What Makes a Better Minibinder for a Mycobacterial YdcF Family Protein

The target, a YdcF family protein from Mycobacteriaceae: MAIDKIDQLRPADAILILGGRGHDRYSVGLELALEGWAPNLDVSNPHDAEVAWGENYCTAPPANLRMFCFVPDPGTTRGEGRELRRLARQYGWRTVIVVTFRPHISRSRFILEQCFDGDLVMVDSPANLSLKDWTFEYLYQTAGYLRTLVEPEC

The starting design, a 76-residue minibinder: DIYVYGVEPLKVKIKFGNRTIEIPVLYFRYRNGRTRTWALFNFRGKSYALKIKSKSKEEAKKKSKEEVKEVVKKLL

This is the structural model for those sequences.
Amino acid sequence: MAIDKIDQLRPADAILILGGRGHDRYSVGLELALEGWAPNLDVSNPHDAEVAWGENYCTAPPANLRMFCFVPDPGTTRGEGRELRRLARQYGWRTVIVVTFRPHISRSRFILEQCFDGDLVMVDSPANLSLKDWTFEYLYQTAGYLRTLVEPEC
Amino acid sequence: DIYVYGVEPLKVKIKFGNRTIEIPVLYFRYRNGRTRTWALFNFRGKSYALKIKSKSKEEAKKKSKEEVKEVVKKLL
Repeated sequence: MAIDKIDQLRPADAILILGGRGHDRYSVGLELALEGWAPNLDVSNPHDAEVAWGENYCTAPPANLRMFCFVPDPGTTRGEGRELRRLARQYGWRTVIVVTFRPHISRSRFILEQCFDGDLVMVDSPANLSLKDWTFEYLYQTAGYLRTLVEPEC
Repeated sequence: DIYVYGVEPLKVKIKFGNRTIEIPVLYFRYRNGRTRTWALFNFRGKSYALKIKSKSKEEAKKKSKEEVKEVVKKLL
């Protein structure tokens, strides 16, 4: 099983939870925020987050968290990158922790780097996939990554 | 390394005199078997997050009740 490179966790200006399959990424992102790794929590696809958390924290953020909940436009990692760019420019963010599942790490990093010129700290979330499902996801992400190389703009 | 395996949202009822509130208590499980518990509540327009030391869901509920009561008491 191939393992994408993840970064060593460090304090950041914001945590961005990328939308997608599974609820575990929302758990990882919220825990990082509660532990104080960043004061800002960016949440892609807030409906999925509400299901995962059992609460609508987008309207009533816990603790001193500042929440930015959004539906990406387009509904892709590029759309999430565009929102990250907007927020980062508005608030002066230089370091952002990004949570997604392991096979998406390389593609997500490349796409987000087209939109955000600061430091990205990539963190994986767990996935319970069979070998067959894992192989499919890895091939799917590799194909998407190659397509992204052809269309490199934010 | 943070390897959160999952979160279980619990609802905990807390009684203050003749009033009862229900708050979320988030029970995080890690791949290495560790756990973390957060009691999250609003009081008088401010949001609070209390990290609760616990080793089980039942302990998480019990200690969350105790610690939230103590915090609210100090805020009155």

All structures and verdicts on binding here were predicted by computer, and none was checked by experiment.

Trial 1. We begin with three changes to the binder: F28Y, W38L and S47D. In the starting design, our first parent, Phe28 rested on the target's Ser27 and Glu31, Trp38 on its Leu34, and Ser47 on its Pro62. The result was a large predicted loss. The variant could not be placed reliably on the target, so the cause is uncertain. A smaller side chain over Leu34, or an added negative charge facing an acidic target, may have contributed.

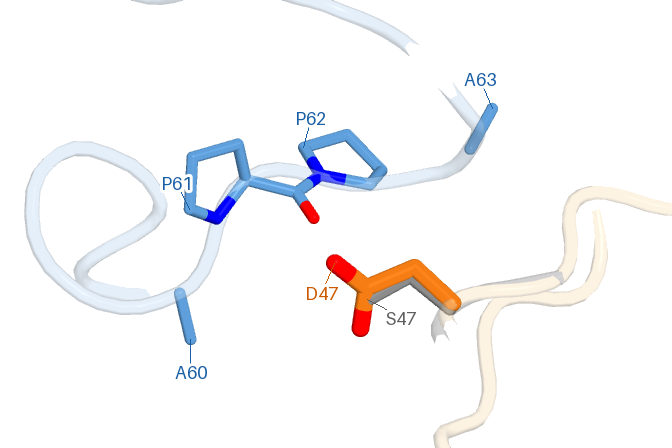
S47D near the target's Ala60 to Ala63, with the variant laid onto the parent's pose, the old side chain gray, the new one orange and target residues blue. Each close-up shows one of several predicted models, with close polar atoms joined by dashes; the text follows the consensus of the predictions, so the two can differ.

Trial 2. K11F and L26F put aromatic rings into the binder's first two strands. Lys11 had no consistent contact with the target, and Leu26 only grazed its Leu30 and Trp53. This pair scored far below the parent, with no dependable binding pose. Perhaps a ring was too bulky at position 26, but such light original contacts explain little.

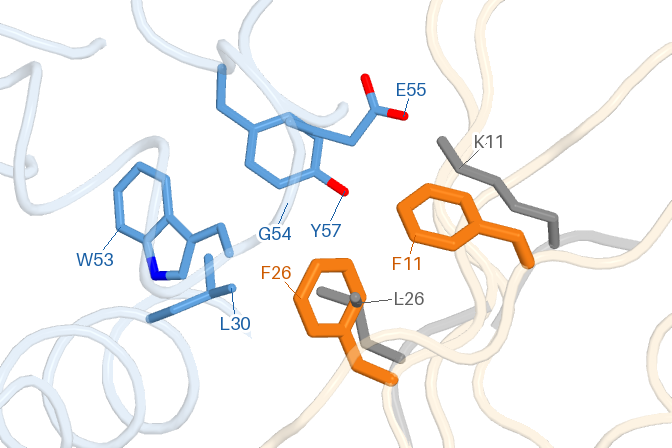
L26F and K11F, with the target's Leu30, Trp53, Glu55 and Tyr57.

Trial 3. Next came K11R, Y30K and S47D. The binder's Lys11 had no regular partner, Tyr30 hydrogen-bonded to the target's Glu31, and Ser47 lay against its Pro62. Together the changes were expected to hurt badly, and the binder's placement became uncertain. Lysine might seem a natural match for glutamate, but it cannot reproduce the shape of a tyrosine. Asp47 had also now appeared in two losses, though never alone.

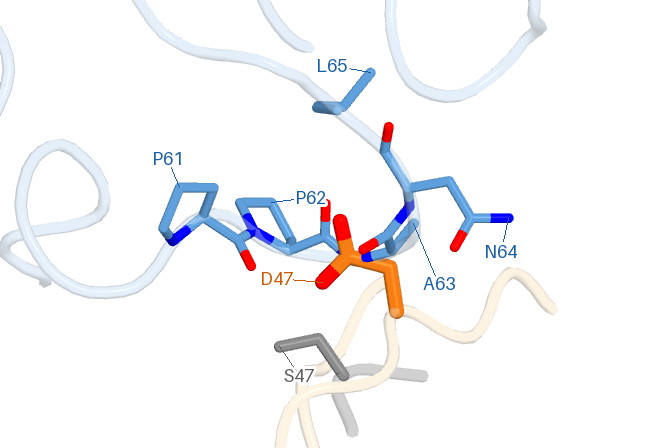
S47D laid onto the parent's pose, beside the target's Pro61, Pro62, Ala63 and Asn64.

Trial 4. Y3E, V4A and Y5A reworked the binder's N-terminus. Tyr3 brushed the target's Ile6 and Asp124, Val4 packed against its Val28, and Tyr5 just reached its Pro126. The variant scored level with the parent, which was kept. Glu3 still brushed Ile6, while both alanines made only faint contact with Pro126. At this stage, the segment apparently contributed little.

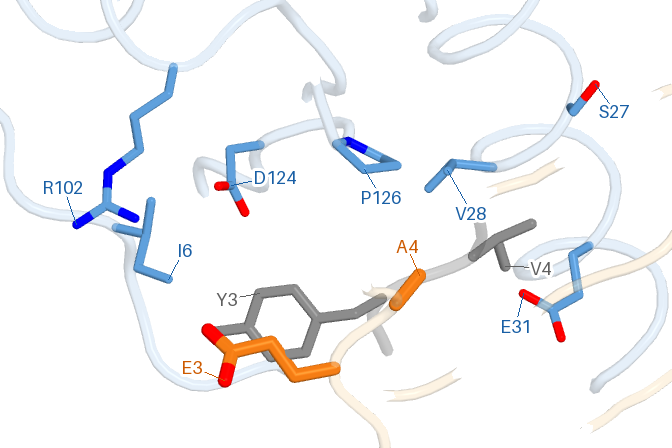
Y3E and V4A, with the target's Ile6, Val28, Arg102, Asp124 and Pro126.

Trial 5. Y5M, K11A and S47N were made together. The binder's Tyr5 lightly touched the target's Pro126, Lys11 held no lasting contact, and Ser47 sat on the target's Pro62. This was a predicted gain, and all three changes were carried forward. Asn47, on the fourth strand, hydrogen-bonded to the backbone of the target's Asn56 and Ala60 and packed on Tyr57, which the binder's Leu40 let go. A neutral amide can both donate and accept hydrogen bonds, which suits an exposed loop backbone. Met5 and Ala11 added no contacts, so Asn47 is the plausible source, although it was not tested alone.

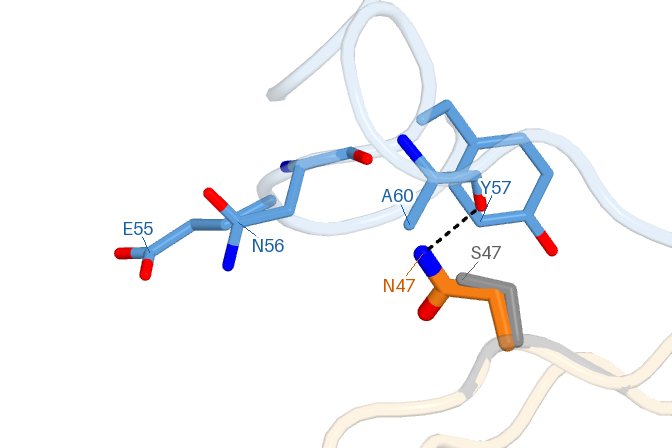
S47N with the target's Glu55, Asn56, Tyr57 and Ala60, the old binder laid onto the new pose.

Trial 6. P24M was a single change in the binder's second strand, where the proline skimmed the target's Ala52 and Trp53. It scored above the parent and became the new one. Met24 merely grazed Ala52, so contacts do not account for the gain. Proline lacks the backbone NH used in strand pairing, and removing it may have steadied the binder's sheet.

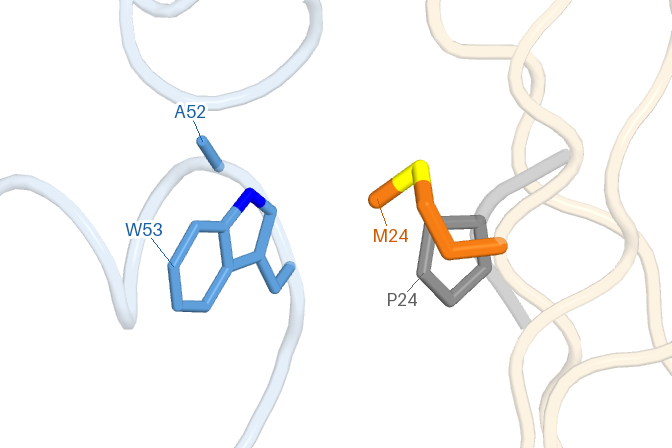
P24M beside the target's Ala52 and Trp53.

Trial 7. F28Y, L40I and K51L altered three binder strands. Phe28 lay on the target's Ser27 and Glu31, Leu40 packed against its Leu30 and Trp53, and Lys51 formed a salt bridge with its Glu35. A large predicted loss followed, and no trustworthy pose emerged. Leucine cannot make that salt bridge, but the extra hydroxyl at 28 or the altered branching at 40 could also have mattered.

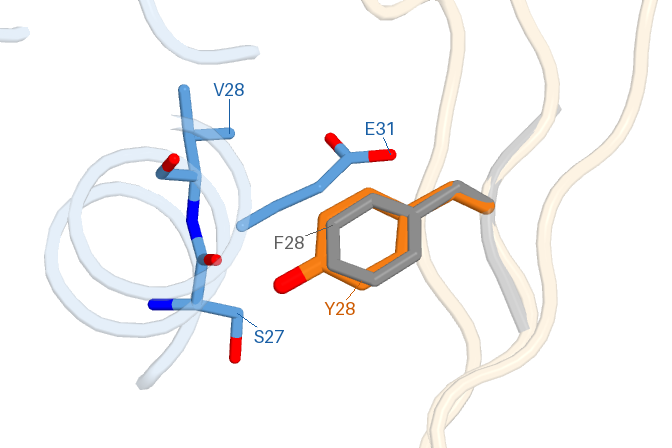
F28Y laid onto the parent's pose, with the target's Ser27, Val28 and Glu31.

Trial 8. Now take Y30R, W38M and G45L. The binder's Tyr30 hydrogen-bonded to the target's Glu31, Trp38 covered its Leu34 while hydrogen-bonding to Glu35, and Gly45, in a loop, just touched its Ala60. The variant fell far below the parent and had no convincing position on the target. Methionine offers neither tryptophan's broad face nor its ring NH, and leucine may have strained or crowded the loop. The three effects cannot be separated.

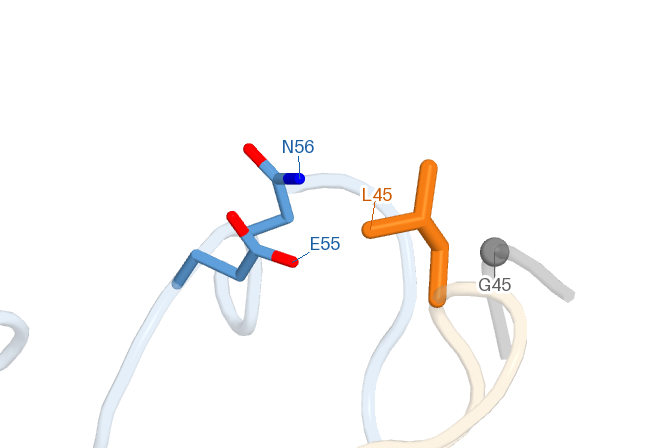
G45L laid onto the parent's pose, near the target's Glu55 and Asn56.

Trial 9. V7Q changed one residue in the binder's first strand, a valine that packed against the target's Asp24 and Ser27. It was expected to hurt severely. Gln7 barely reached Asp24, and two neighbors lost their packing: the binder's Val4 on the target's Val28, and Pro9 on the target's His23. Compact, strand-favoring valine probably seated this whole stretch against the target helix, even though its immediate partners were polar.

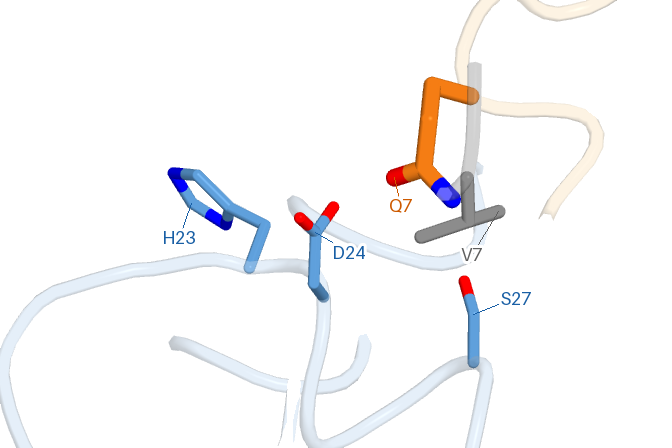
V7Q with the target's His23, Asp24 and Ser27.

Trial 10. The changes here were L26S, Y48L and K51W. The binder's Leu26 lightly touched the target's Ser27 and Ala52, Tyr48 brushed its Tyr57 and Pro62, and Lys51 paired with its Glu35. The predicted loss was large, leaving no reliable pose to inspect. Removing the salt bridge is one candidate cause, and putting a small polar residue at 26 is another.

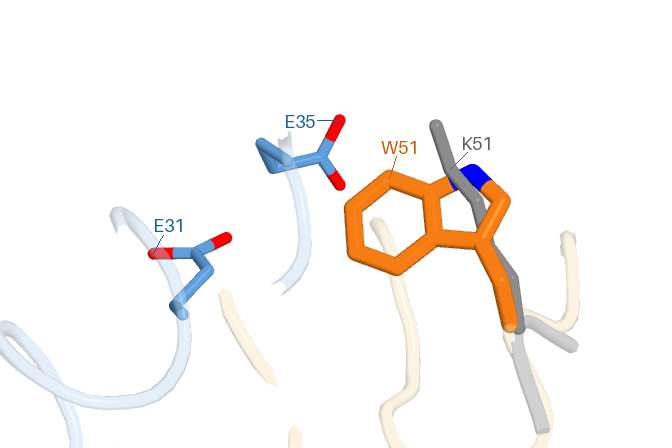
K51W laid onto the parent's pose, with the target's Glu31 and Glu35.

Trial 11. G6I, P9A and R31M came next. The binder's Gly6 grazed the target's Pro126, Pro9 rested on its His23, and Arg31 had no consistent partner. This set scored well below the parent, by a large margin. None of the new residues held a contact, and the binder shifted. Its Val7 gained the target's Pro126 and Met24 gained Trp53, but Val4, Val7 and Leu40 left the target's Val28, Ser27 and Trp53, respectively. Added bulk at 6 or the missing proline ring may have unseated the first strand.

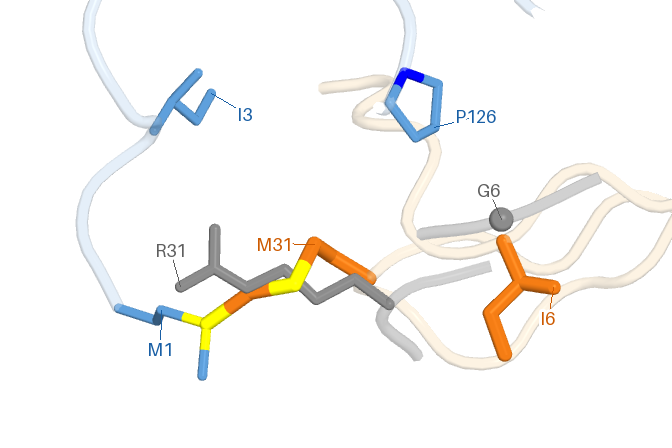
R31M and G6I, with the target's Met1, Ile3 and Pro126.

Trial 12. Consider I2H and R36K. The binder's Ile2 packed on the target's Leu9, while Arg36 lay against the target's Glu35 and formed a salt bridge with it. The pair was expected to help, and both changes entered the parent. His2 kept Leu9 and added packing and a hydrogen bond with the target's Glu31. Next door, the binder's Tyr3 gained hydrogen bonds to the target's Arg102 and Asp124. Lys36 simply preserved arginine's contacts. Histidine, able to pack and donate a hydrogen bond at once, is the likelier contributor, though neither change was isolated.

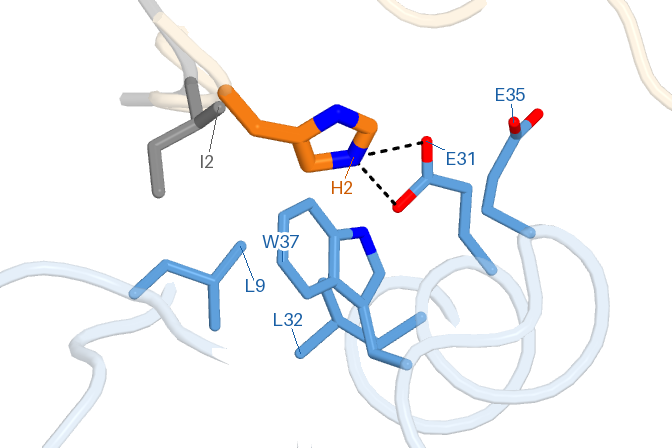
I2H with the target's Leu9, Glu31, Leu32, Glu35 and Trp37.

Trial 13. V4I, V7P and P9I swapped one nonpolar residue for another at three binder positions. Val4 packed on the target's Val28 and Pro126, Val7 on its Asp24 and Ser27, and Pro9 on its His23. The outcome was a large predicted loss. Yet Pro7 added Val28 and Pro126, and Ile9 added the target's Ala52. Meanwhile Ile4 kept only Val28, His2 stopped packing on the target's Glu31, and Tyr3 lost its bond to Asp124. Proline may have distorted the strand, and more local contact was evidently no guarantee of a better design.

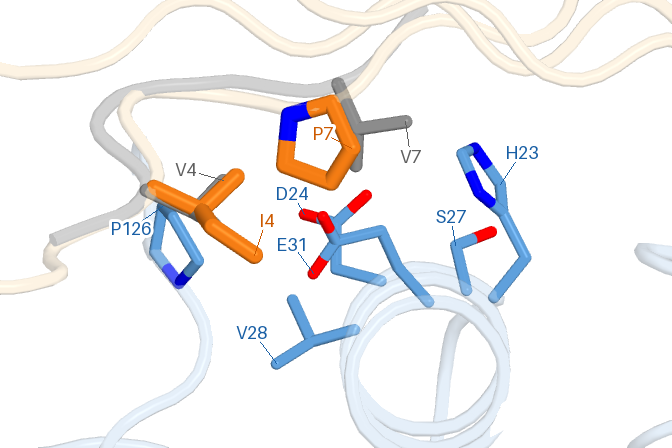
V7P and V4I, with the target's His23, Asp24, Ser27, Val28 and Pro126.

Trial 14. V7A shrank one binder side chain and F28W enlarged another. Val7 had lain on the target's Asp24 and Ser27, and Phe28 on its Ser27 and Glu31. The variant scored far below the parent. Ala7 hardly touched Ser27, and Trp28 settled on the target's Val28, Glu31 and Leu32 as the binder moved. Some packing appeared elsewhere, but the binder's His2 lost Glu31 and Tyr3 lost Arg102. Both changes probably altered how the sheet met the helix.

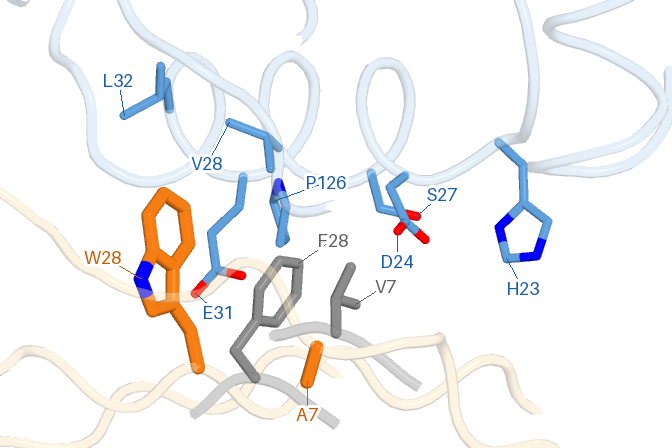
F28W and V7A, with the target's Asp24, Ser27, Val28, Glu31 and Leu32.

Trial 15. We turn to Y3H, T37S and L76D. The binder's Tyr3 packed on the target's Ile6 and hydrogen-bonded to its Arg102 and Asp124, whereas Thr37 and Leu76 had no stable target contacts. Predicted binding was essentially unchanged, and the parent stayed. His3 retained only the Asp124 bond, and the other two positions remained unengaged. Tyrosine's extra contacts therefore seem to have been dispensable.

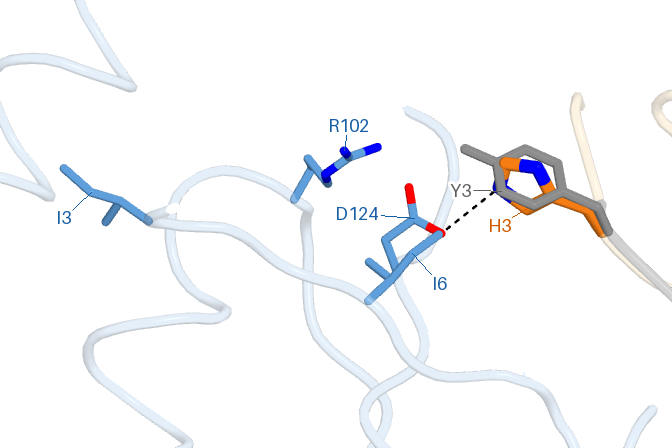
Y3H with the target's Ile3, Ile6, Arg102 and Asp124.

Trial 16. Y30G removed the binder side chain that hydrogen-bonded to the target's Glu31. On its own, this brought a large predicted loss. Gly30 made no steady contact, His2 also lost its hold on Glu31, and Tyr3 lost the target's Arg102. A new salt bridge from the binder's Lys36 to Glu31 did not compensate. Tyrosine probably organized the contacts around this glutamate, though glycine may also have loosened the strand.

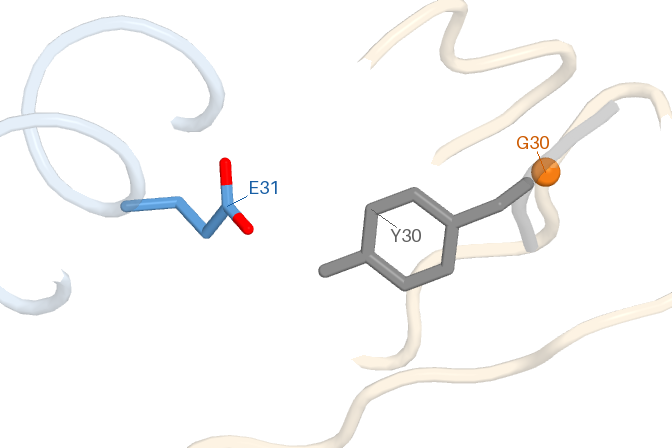
Y30G beside the target's Glu31.

Trial 17. G6L, V7S and F28Q were combined. The binder's Gly6 skimmed the target's Pro126, Val7 packed on its Asp24 and Ser27, and Phe28 on its Ser27 and Glu31. The combination was expected to hurt greatly. Leu6 found no partner and Ser7 made only glancing contacts, while Gln28 packed on Glu31 and hydrogen-bonded to the backbone of Ser27. The binder's Leu26 and Leu40 gained packing, but His2 lost Glu31 and Pro9 lost the target's His23. Polar replacements apparently could not stand in for the original close fit.

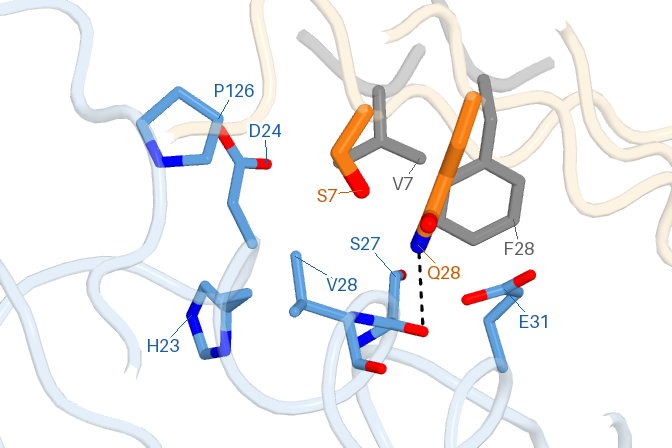
V7S and F28Q, with the target's Asp24, Ser27, Val28 and Glu31.

Trial 18. In H2Q, M5I and K51E, the binder's His2 had touched the target's Leu9 and hydrogen-bonded to its Glu31, Met5 had grazed its Pro126, and Lys51 had paired with its Glu35. The variant scored below the parent. Gln2 packed on the target's Leu9 and Trp37 but gave up Glu31, Tyr3 lost Arg102, and Ile5 behaved much like methionine. Glu51 placed a negative charge beside Glu35. That repulsion and the missing Glu31 bond are both reasonable explanations.

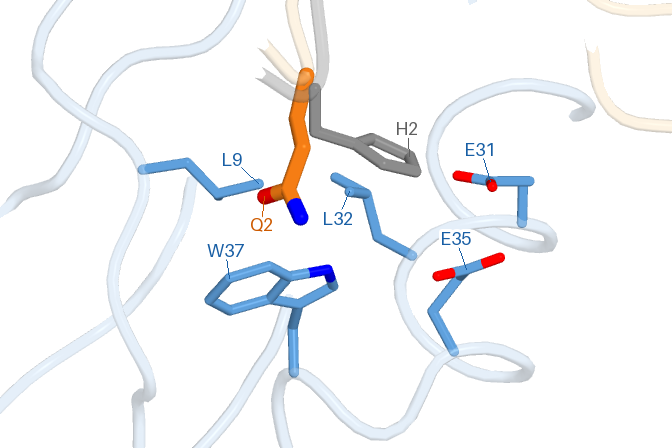
H2Q with the target's Leu9, Glu31, Glu35 and Trp37.

Trial 19. M24L replaced a binder methionine that lightly touched the target's Ala52 and Trp53. The prediction was about even, so methionine remained. Leu24 packed on Trp53, while the binder's Leu40 lost the target's Leu30. This could have been an even trade, and it fits the idea that the earlier gain here came from removing proline.

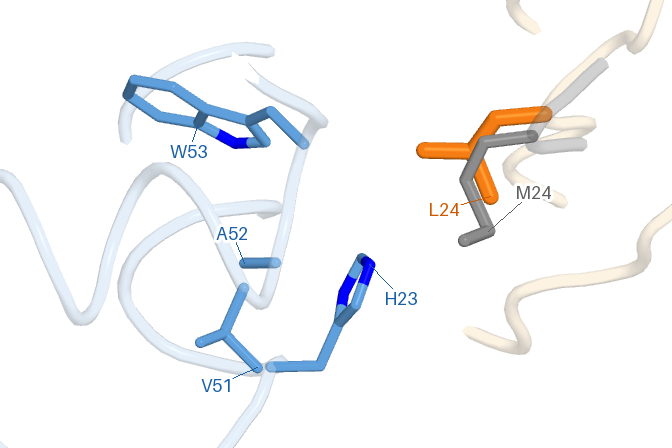
M24L with the target's His23, Val51, Ala52 and Trp53.

The best design was the one from trial 12, carrying I2H, Y5M, K11A, P24M, R36K and S47N. It scored far above the start, with a confidently predicted interface.

Its sequence: DHYVMGVEPLAVKIKFGNRTIEIMVLYFRYRNGRTKTWALFNFRGKNYALKIKSKSKEEAKKKSKEEVKEVVKKLL

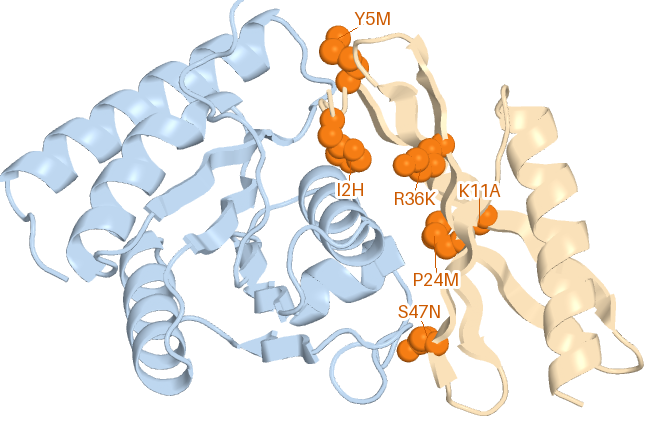
The whole final complex, with the target pale blue, the binder pale orange and side chains that differ from the start shown as orange spheres.

So what does this target want? The predictions favored a binder sheet fitted closely against the target helix running from His23 to Glu35. The clearest evidence, from single changes, supported the binder's compact Val7 against the target's Asp24 and Ser27, and its Tyr30 hydrogen-bonded to Glu31. They also favored methionine or leucine over proline at binder position 24.

The remaining preferences rest on combined changes and modelled contacts. The target's acidic Glu31 and Glu35 suited donors and positive charges: the binder's His2 for the first, and Lys51, Trp38 and lysine or arginine at 36 for the second. Nonpolar packing came from the binder's Pro9 on the target's His23, Leu26 and Phe28 on Ser27, Trp38 and Ala49 on Leu34, and Leu40 on Leu30 and Trp53. The backbone of the target's Glu55, Asn56 and Ala60 suited a neutral amide, the binder's Asn47.

Binder positions 3, 5, 37 and 76 appeared tolerant. The predictions argued against replacing Val7 or Tyr30 and, less directly, against bulk at 6, substitutes for Phe28, aspartate at 47 and losing the positive charge at 51. New contacts tended not to pay when they came at the cost of the established ones along the helix.